# Fitting a small helical binder to a tryptophan-rich patch on a transposase

How does a small protein cover a greasy surface that has charges all around it? Tryptophan and leucine side chains offer plenty to bury, but the lysines and arginines beside them need water or polar partners. That was the problem posed by our site, a helical stretch and a neighbouring strand on an IS701-like DDE domain-containing transposase from Nostocales.

The target sequence was: MVLVDTGFGSIQFIHGVREKKFHIIAGIACTRKLLDGRSVAQLHKRGQQLYLQGLKFPVYISWYYFKRHDGKYEKRFVISTKALKASTISWWGKRRWLSSWLV

The starting binder, 82 residues long, was: SSRRAVAAAMAEAIEVLLDEGPDPGNRERILRELEEIARRHGVSFEFLMLALRVFAEILPEDPDEIPEGIERAYDIVRRRLS

Structure prediction before any mutation:
Amino acid sequence: MVLVDTGFGSIQFIHGVREKKFHIIAGIACTRKLLDGRSVAQLHKRGQQLYLQGLKFPVYISWYYFKRHDGKYEKRFVISTKALKASTISWWGKRRWLSSWLV
Amino acid sequence: SSRRAVAAAMAEAIEVLLDEGPDPGNRERILRELEEIARRHGVSFEFLMLALRVFAEILPEDPDEIPEGIERAYDIVRRRLS
Repeated sequence: MVLVDTGFGSIQFIHGVREKKFHIIAGIACTRKLLDGRSVAQLHKRGQQLYLQGLKFPVYISWYYFKRHDGKYEKRFVISTKALKASTISWWGKRRWLSSWLV
Repeated sequence: SSRRAVAAAMAEAIEVLLDEGPDPGNRERILRELEEIARRHGVSFEFLMLALRVFAEILPEDPDEIPEGIERAYDIVRRRLS
């Protein structure tokens, strides 16, 4: 399982990981679009298997919230190529930040 | 520090860390909050931080495995310090 943040979740990188027969969990921008034209930010149900524009295969899409310095919550989107529960996908997205706090 | 006290402090700390995200502006406030958690549970802040670091390296695959990950992190830290 490869885990990357939003800056590394490019279409090309995701395809490369799957070509090597590995699965990936990646952060994606809220502006990322589905094949039907909606952005991921318009989704209301976590864990749906959907096609993102530019991917040759579907992914499971989830999100989590984190608290900004100013006290407001920011929604962050995460995808998985592996079939996982939405809560597990969200957990994988959140857990990469644990190391950054503990350096 | 007792296993039970450390496990409780870690569980609370993990929830704080997962809620706050990677905003650098939060770092000092979060570290003070973790220090307070350690104090309230009667555990060494240094031990708590090491145990949390090990927990993050373990990276439980499922949130349901967090309690087991906490126990494993505690055991690893005890071995390192013994």

All structures here were modelled, and every effect on binding is a computed estimate that no experiment has checked.

At the outset, the binder's first three helices gathered around the target's L98, W101 and L102. The loop after helix 1 followed the target's F66 to H69, while the loop leading into helix 4 met its W91 and W92. Each variant made one change to the running best and was compared with it.

## 1. E20Y

The call for E20Y was that predicted binding went up. In helix 1, the glutamate had rested against the target's K67 and W101; the tyrosine touched only K67. Meanwhile the binder's D19 gained a salt bridge to that lysine, its A56 reached the target's S99, and its R27 lost a hydrogen bond to the W101 backbone. An aromatic ring can lie along a lysine's hydrocarbon stem, which perhaps left the charged tip free for D19. We carried Y20 forward.

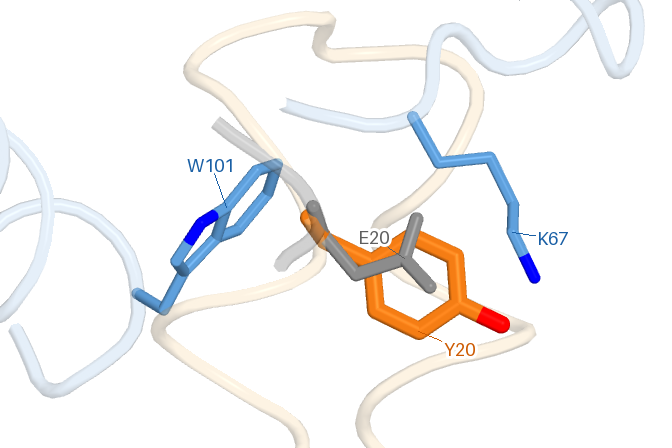
E20Y beside the target's K67 and W101, with the old side chain gray, the new one orange and target residues blue. These views use one predicted model apiece and draw its polar contacts as dashes; the text counts only contacts that most of the models share.

## 2. I66P

Were the binder to take on I66P, the expected result would be about the same binding. The isoleucine in helix 4 had leaned on the target's W91, whereas proline found no lasting partner. The binder's D19 lost its salt bridge, but its D23 and L31 picked up contacts. Either those compensated or I66 contributed little. The running best stayed as it was.

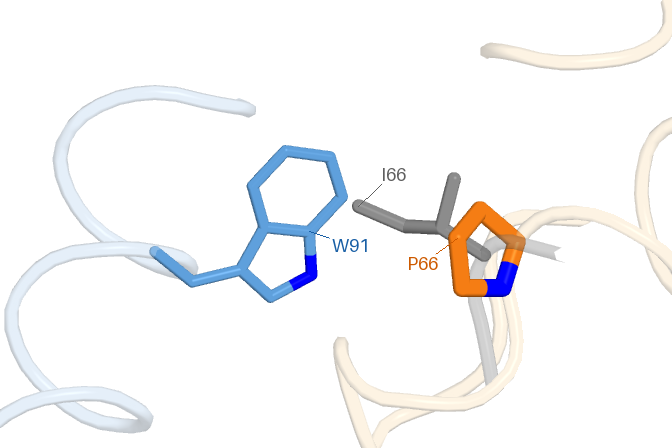
I66P with the target's W91.

## 3. P60D

With P60D, the binder was predicted to hold the target less firmly. This loop proline had hydrogen-bonded through its backbone to the target's W91. The variant could not be placed reliably, so we had no new contacts to read. Aspartate has the same backbone carbonyl, but proline's stiffness may have kept it aimed correctly. We kept P60.

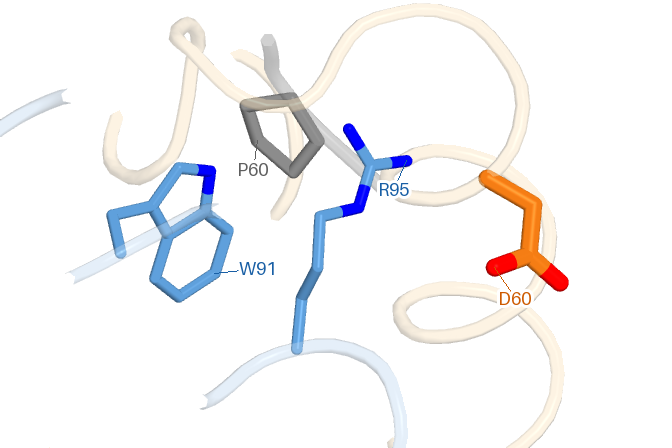
P60D, overlaid on the earlier design's pose, with the target's W91 and R95.

## 4. L17D

For L17D, the computed call was binding sharply down. From helix 1, the leucine had nestled among the target's L98, W101 and L102, and with aspartate no trustworthy complex emerged. Burying a carboxylate among such side chains strips away its water without supplying a countercharge, which was the likely cost. The change was dropped.

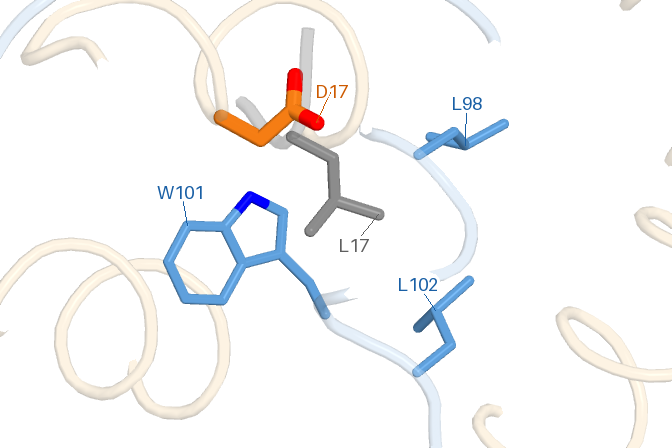
L17D, overlaid on the earlier design's pose, with the target's L98, W101 and L102.

## 5. L17A

Were the binder to carry L17A, predicted binding would hardly change. Alanine only grazed the target's L98 and W101 and no longer reached L102, while the binder's A56 came into contact with L98. Set beside the aspartate, this suggested that the position tolerated empty space much better than charge. The running best retained its leucine.

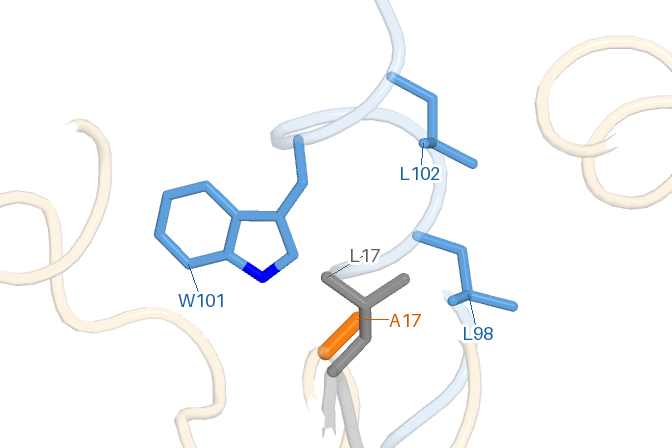
L17A facing the target's L98, W101 and L102.

## 6. R27Q

With R27Q, the modelled binder held the target about as firmly. The arginine in helix 2 had lain against the target's W101 and hydrogen-bonded to the backbone of V103. Glutamine kept the tryptophan contact and gave up the bond, so neither that bond nor the positive charge seemed essential. We stayed with R27.

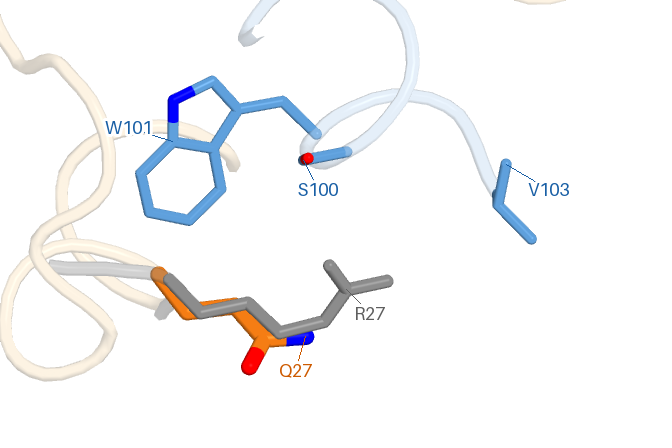
R27Q near the target's S100, W101 and V103.

## 7. L18Y

The prediction for L18Y was binding steeply down. This helix 1 leucine had fitted against the target's W91, K94 and L98, with a backbone hydrogen bond to K94. The tyrosine variant had no dependable bound arrangement. A long, rigid ring probably could not fit where leucine lay against the target's helix. Leucine remained.

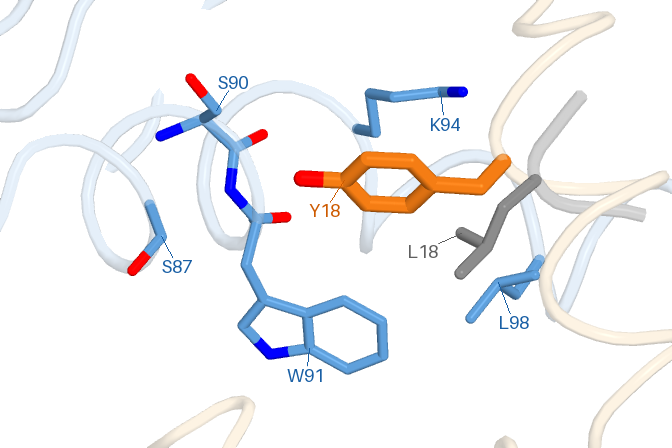
L18Y among the target's S87, S90, W91, K94 and L98.

## 8. A56Q

Were the binder to adopt A56Q, the computed result would be a loss of binding. The alanine in helix 3 had sat against the target's S99, and with glutamine the binder's placement became uncertain. Where a methyl group already touches the opposite helix, a longer polar side chain may have nowhere to go. We kept the alanine.

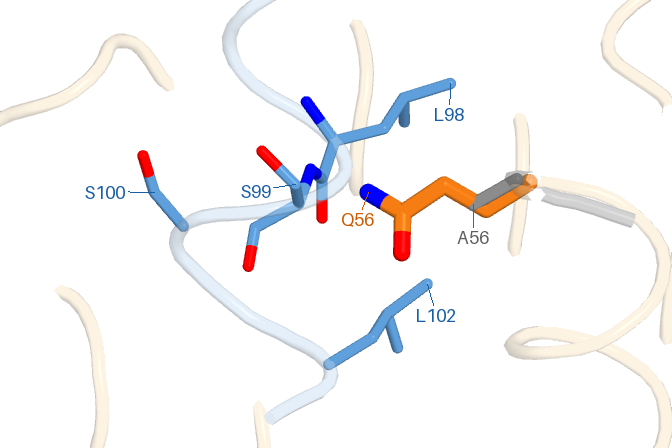
A56Q with the target's L98, S99, S100 and L102.

## 9. G21F

With G21F, the binder's predicted hold on the target weakened. The glycine, just past helix 1, had only brushed the target's F66, K67 and W101. An extra ring might seem welcome among aromatics, yet no convincing complex formed. Phenylalanine may have crowded the gap, or the loop may have needed a backbone shape that glycine adopts easily. G21 stayed.

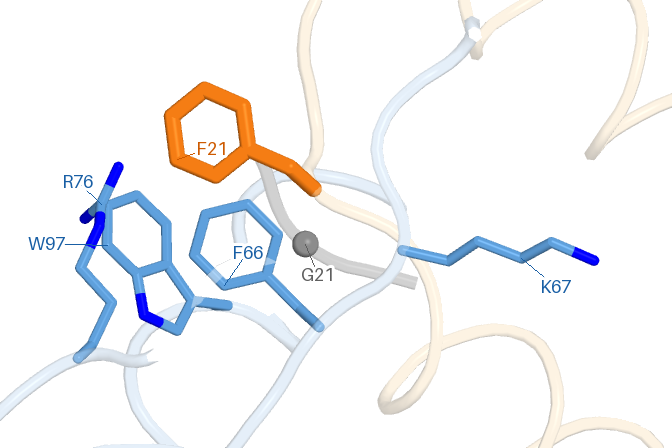
G21F near the target's F66, K67, R76 and W97.

## 10. L17Y

Here the call for L17Y was predicted binding down. Leucine's contacts with the target's L98, W101 and L102 gave way to a model too uncertain to interpret. Since alanine had been tolerated and aspartate had not, the pocket appeared to accept modest nonpolar groups, with tyrosine too bulky or too polar at its tip. The running best was unchanged.

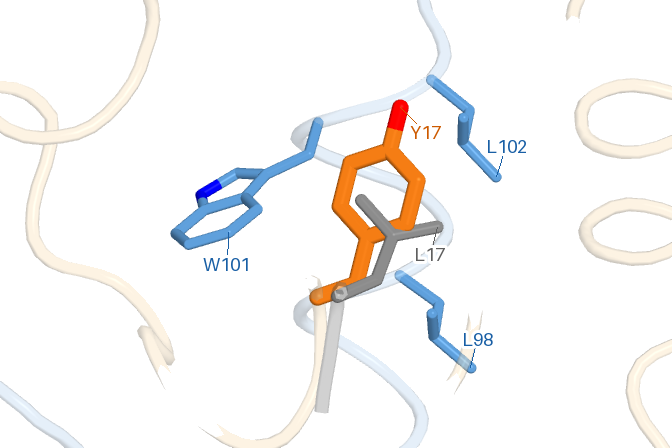
L17Y against the target's L98, W101 and L102.

## 11. D19P

Were the binder to take on D19P, we would expect weaker binding. Near the end of helix 1, the aspartate had joined the target's K67 through both a salt bridge and a hydrogen bond between backbones, and had also hydrogen-bonded to its Y73. The proline variant gave no reliable placement. Proline lacks both the charge and an amide hydrogen, and it can distort a helix; this variant could not separate those effects. We kept D19.

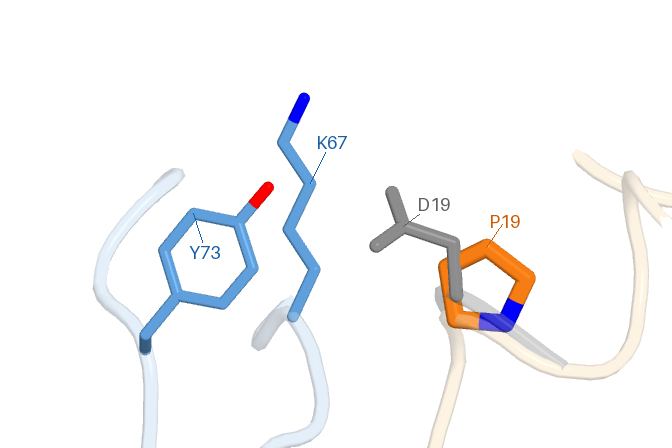
D19P with the target's K67 and Y73.

## 12. D23E

With D23E, the binder was predicted to hold on just about as firmly. The loop aspartate had touched the target's H69 and hydrogen-bonded to its backbone. Glutamate did both and also reached the target's R68, while the binder's L59 lost a backbone bond to the target's R95. Either length of acid apparently served, and the change was not carried forward.

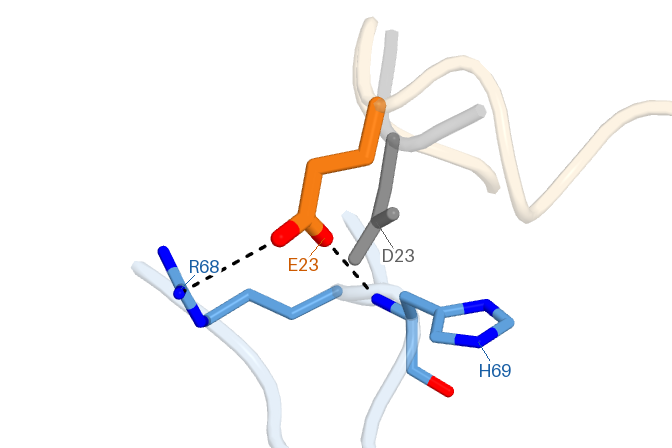
D23E beside the target's R68 and H69.

## 13. I30V

The computed call for I30V was binding up. Both side chains met the target's W101 from helix 2, valine with one carbon fewer. Elsewhere, the binder's D23 gained contact with the target's R68 and its A56 with L98, while its L17 slipped off L102 and its D19 lost the salt bridge. The smaller residue may have let the tryptophan settle differently, though these contacts did not clearly explain the gain. V30 joined Y20 in the running best.

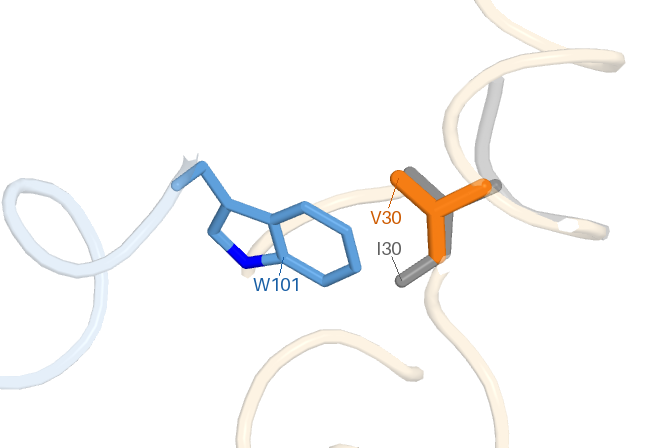
I30V against the target's W101.

## 14. L17I

Were the binder to adopt L17I, the predicted result would be a large improvement in binding. In the running best, leucine touched the target's L98 and W101; isoleucine reached L102 as well. The binder's I14, L34 and P60 also gained contacts, with the target's L98, W101 and W91 respectively, although its L18 left W91.

Leucine and isoleucine have the same atoms, but isoleucine branches closer to the backbone. Alanine had earlier matched leucine, so perhaps leucine's bulk had been poorly placed, and isoleucine's shape let the neighbours close in. We carried I17 forward.

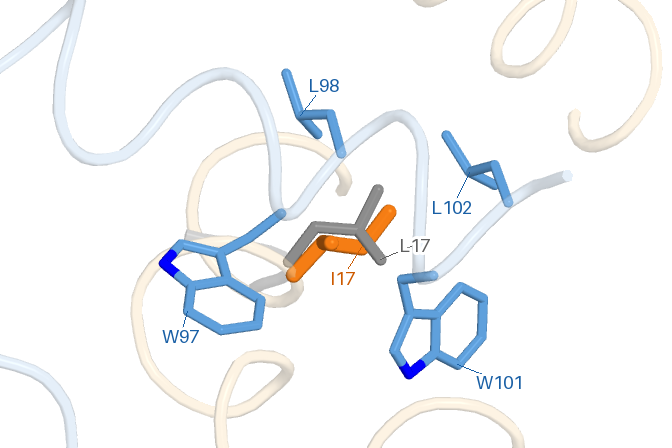
L17I among the target's W97, L98, W101 and L102.

## 15. P22E

With P22E, the modelled binder held the target less firmly. The loop proline had rested on the target's F66 and W97. Glutamate kept both contacts and added hydrogen bonds to the target's Y64 and W97 and a salt bridge to its R76, while the binder's I14 and P63 each lost a contact. The new polar bonds may not have repaid the cost of shedding water and loosening the loop. Proline stayed.

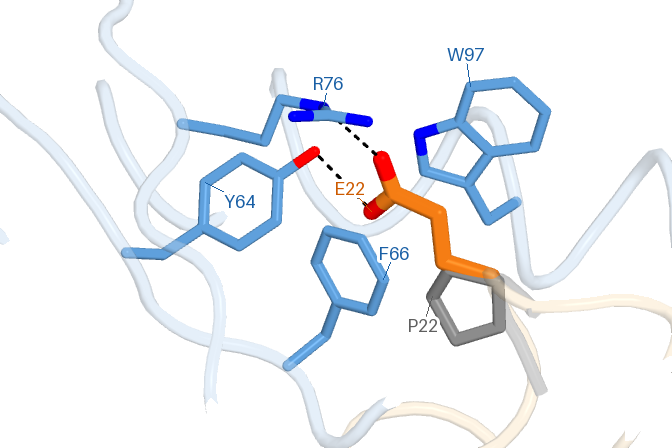
P22E with the target's Y64, F66, R76 and W97.

## 16. G69A

For G69A, the call was that predicted binding stayed essentially flat. Neither residue at this helix 4 position made steady contact with the target, though the binder's D62 lost a hydrogen bond to the target's T88. Alanine generally suits helices better than glycine, but no benefit showed here, and we kept G69.

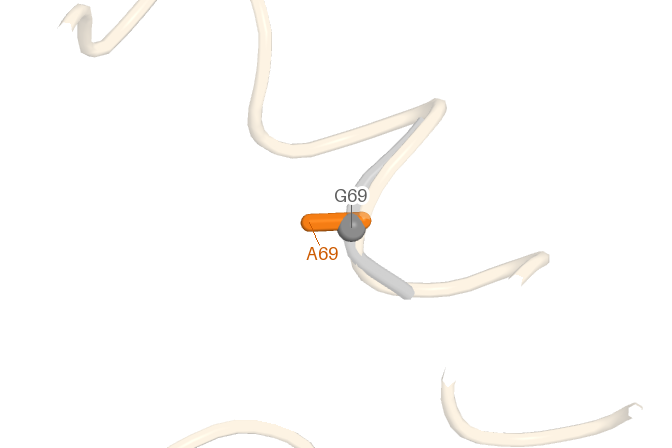
G69A, with no target residue close enough to be drawn.

## 17. L34I

Were the binder to carry L34I, the expected result would be a large loss of binding. The leucine in helix 2 had reached the target's W101, and isoleucine made no stable contact. Farther off, the binder's P60 lost a backbone bond to the target's R95, and its P63 left S87. Branching near the backbone probably cost reach here and may have disturbed the helix bundle. The swap that had helped at position 17 was discarded at 34.

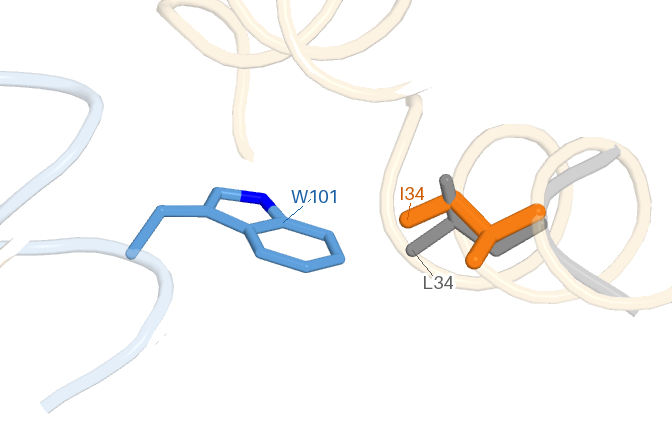
L34I with the target's W101.

## What this target asks of a binder

The best design overall combined L17I, E20Y and I30V. Its modelled interface was confident, and it was predicted to bind far better than the start.

Its sequence was: SSRRAVAAAMAEAIEVILDYGPDPGNRERVLRELEEIARRHGVSFEFLMLALRVFAEILPEDPDEIPEGIERAYDIVRRRLS

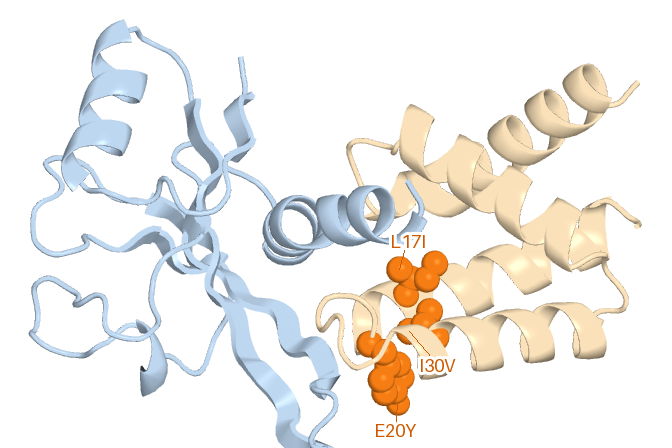
The final complex, with the target pale blue, the binder pale orange and the side chains that differ from the start as orange spheres.

The predictions favored closely fitted aliphatic side chains around the target's L98, W101 and L102: in the binder, isoleucine at 17, leucine at 18 and 34, valine at 30 and a small alanine at 56. Along the target's strand, they favored the binder's Y20 and D19 beside K67, glycine at 21, and proline at 22 against F66 and W97. Binder P60 suited the loop facing the target's W91, while positions 23, 27, 66 and 69 each tolerated the one substitution tried.

They argued against an acid at binder positions 17, 22 or 60, aromatic bulk at 17, 18 or 21, proline at 19, glutamine at 56 and isoleucine at 34. In these models, the shape of a side chain at its particular position was a better guide than the number of bonds it could make.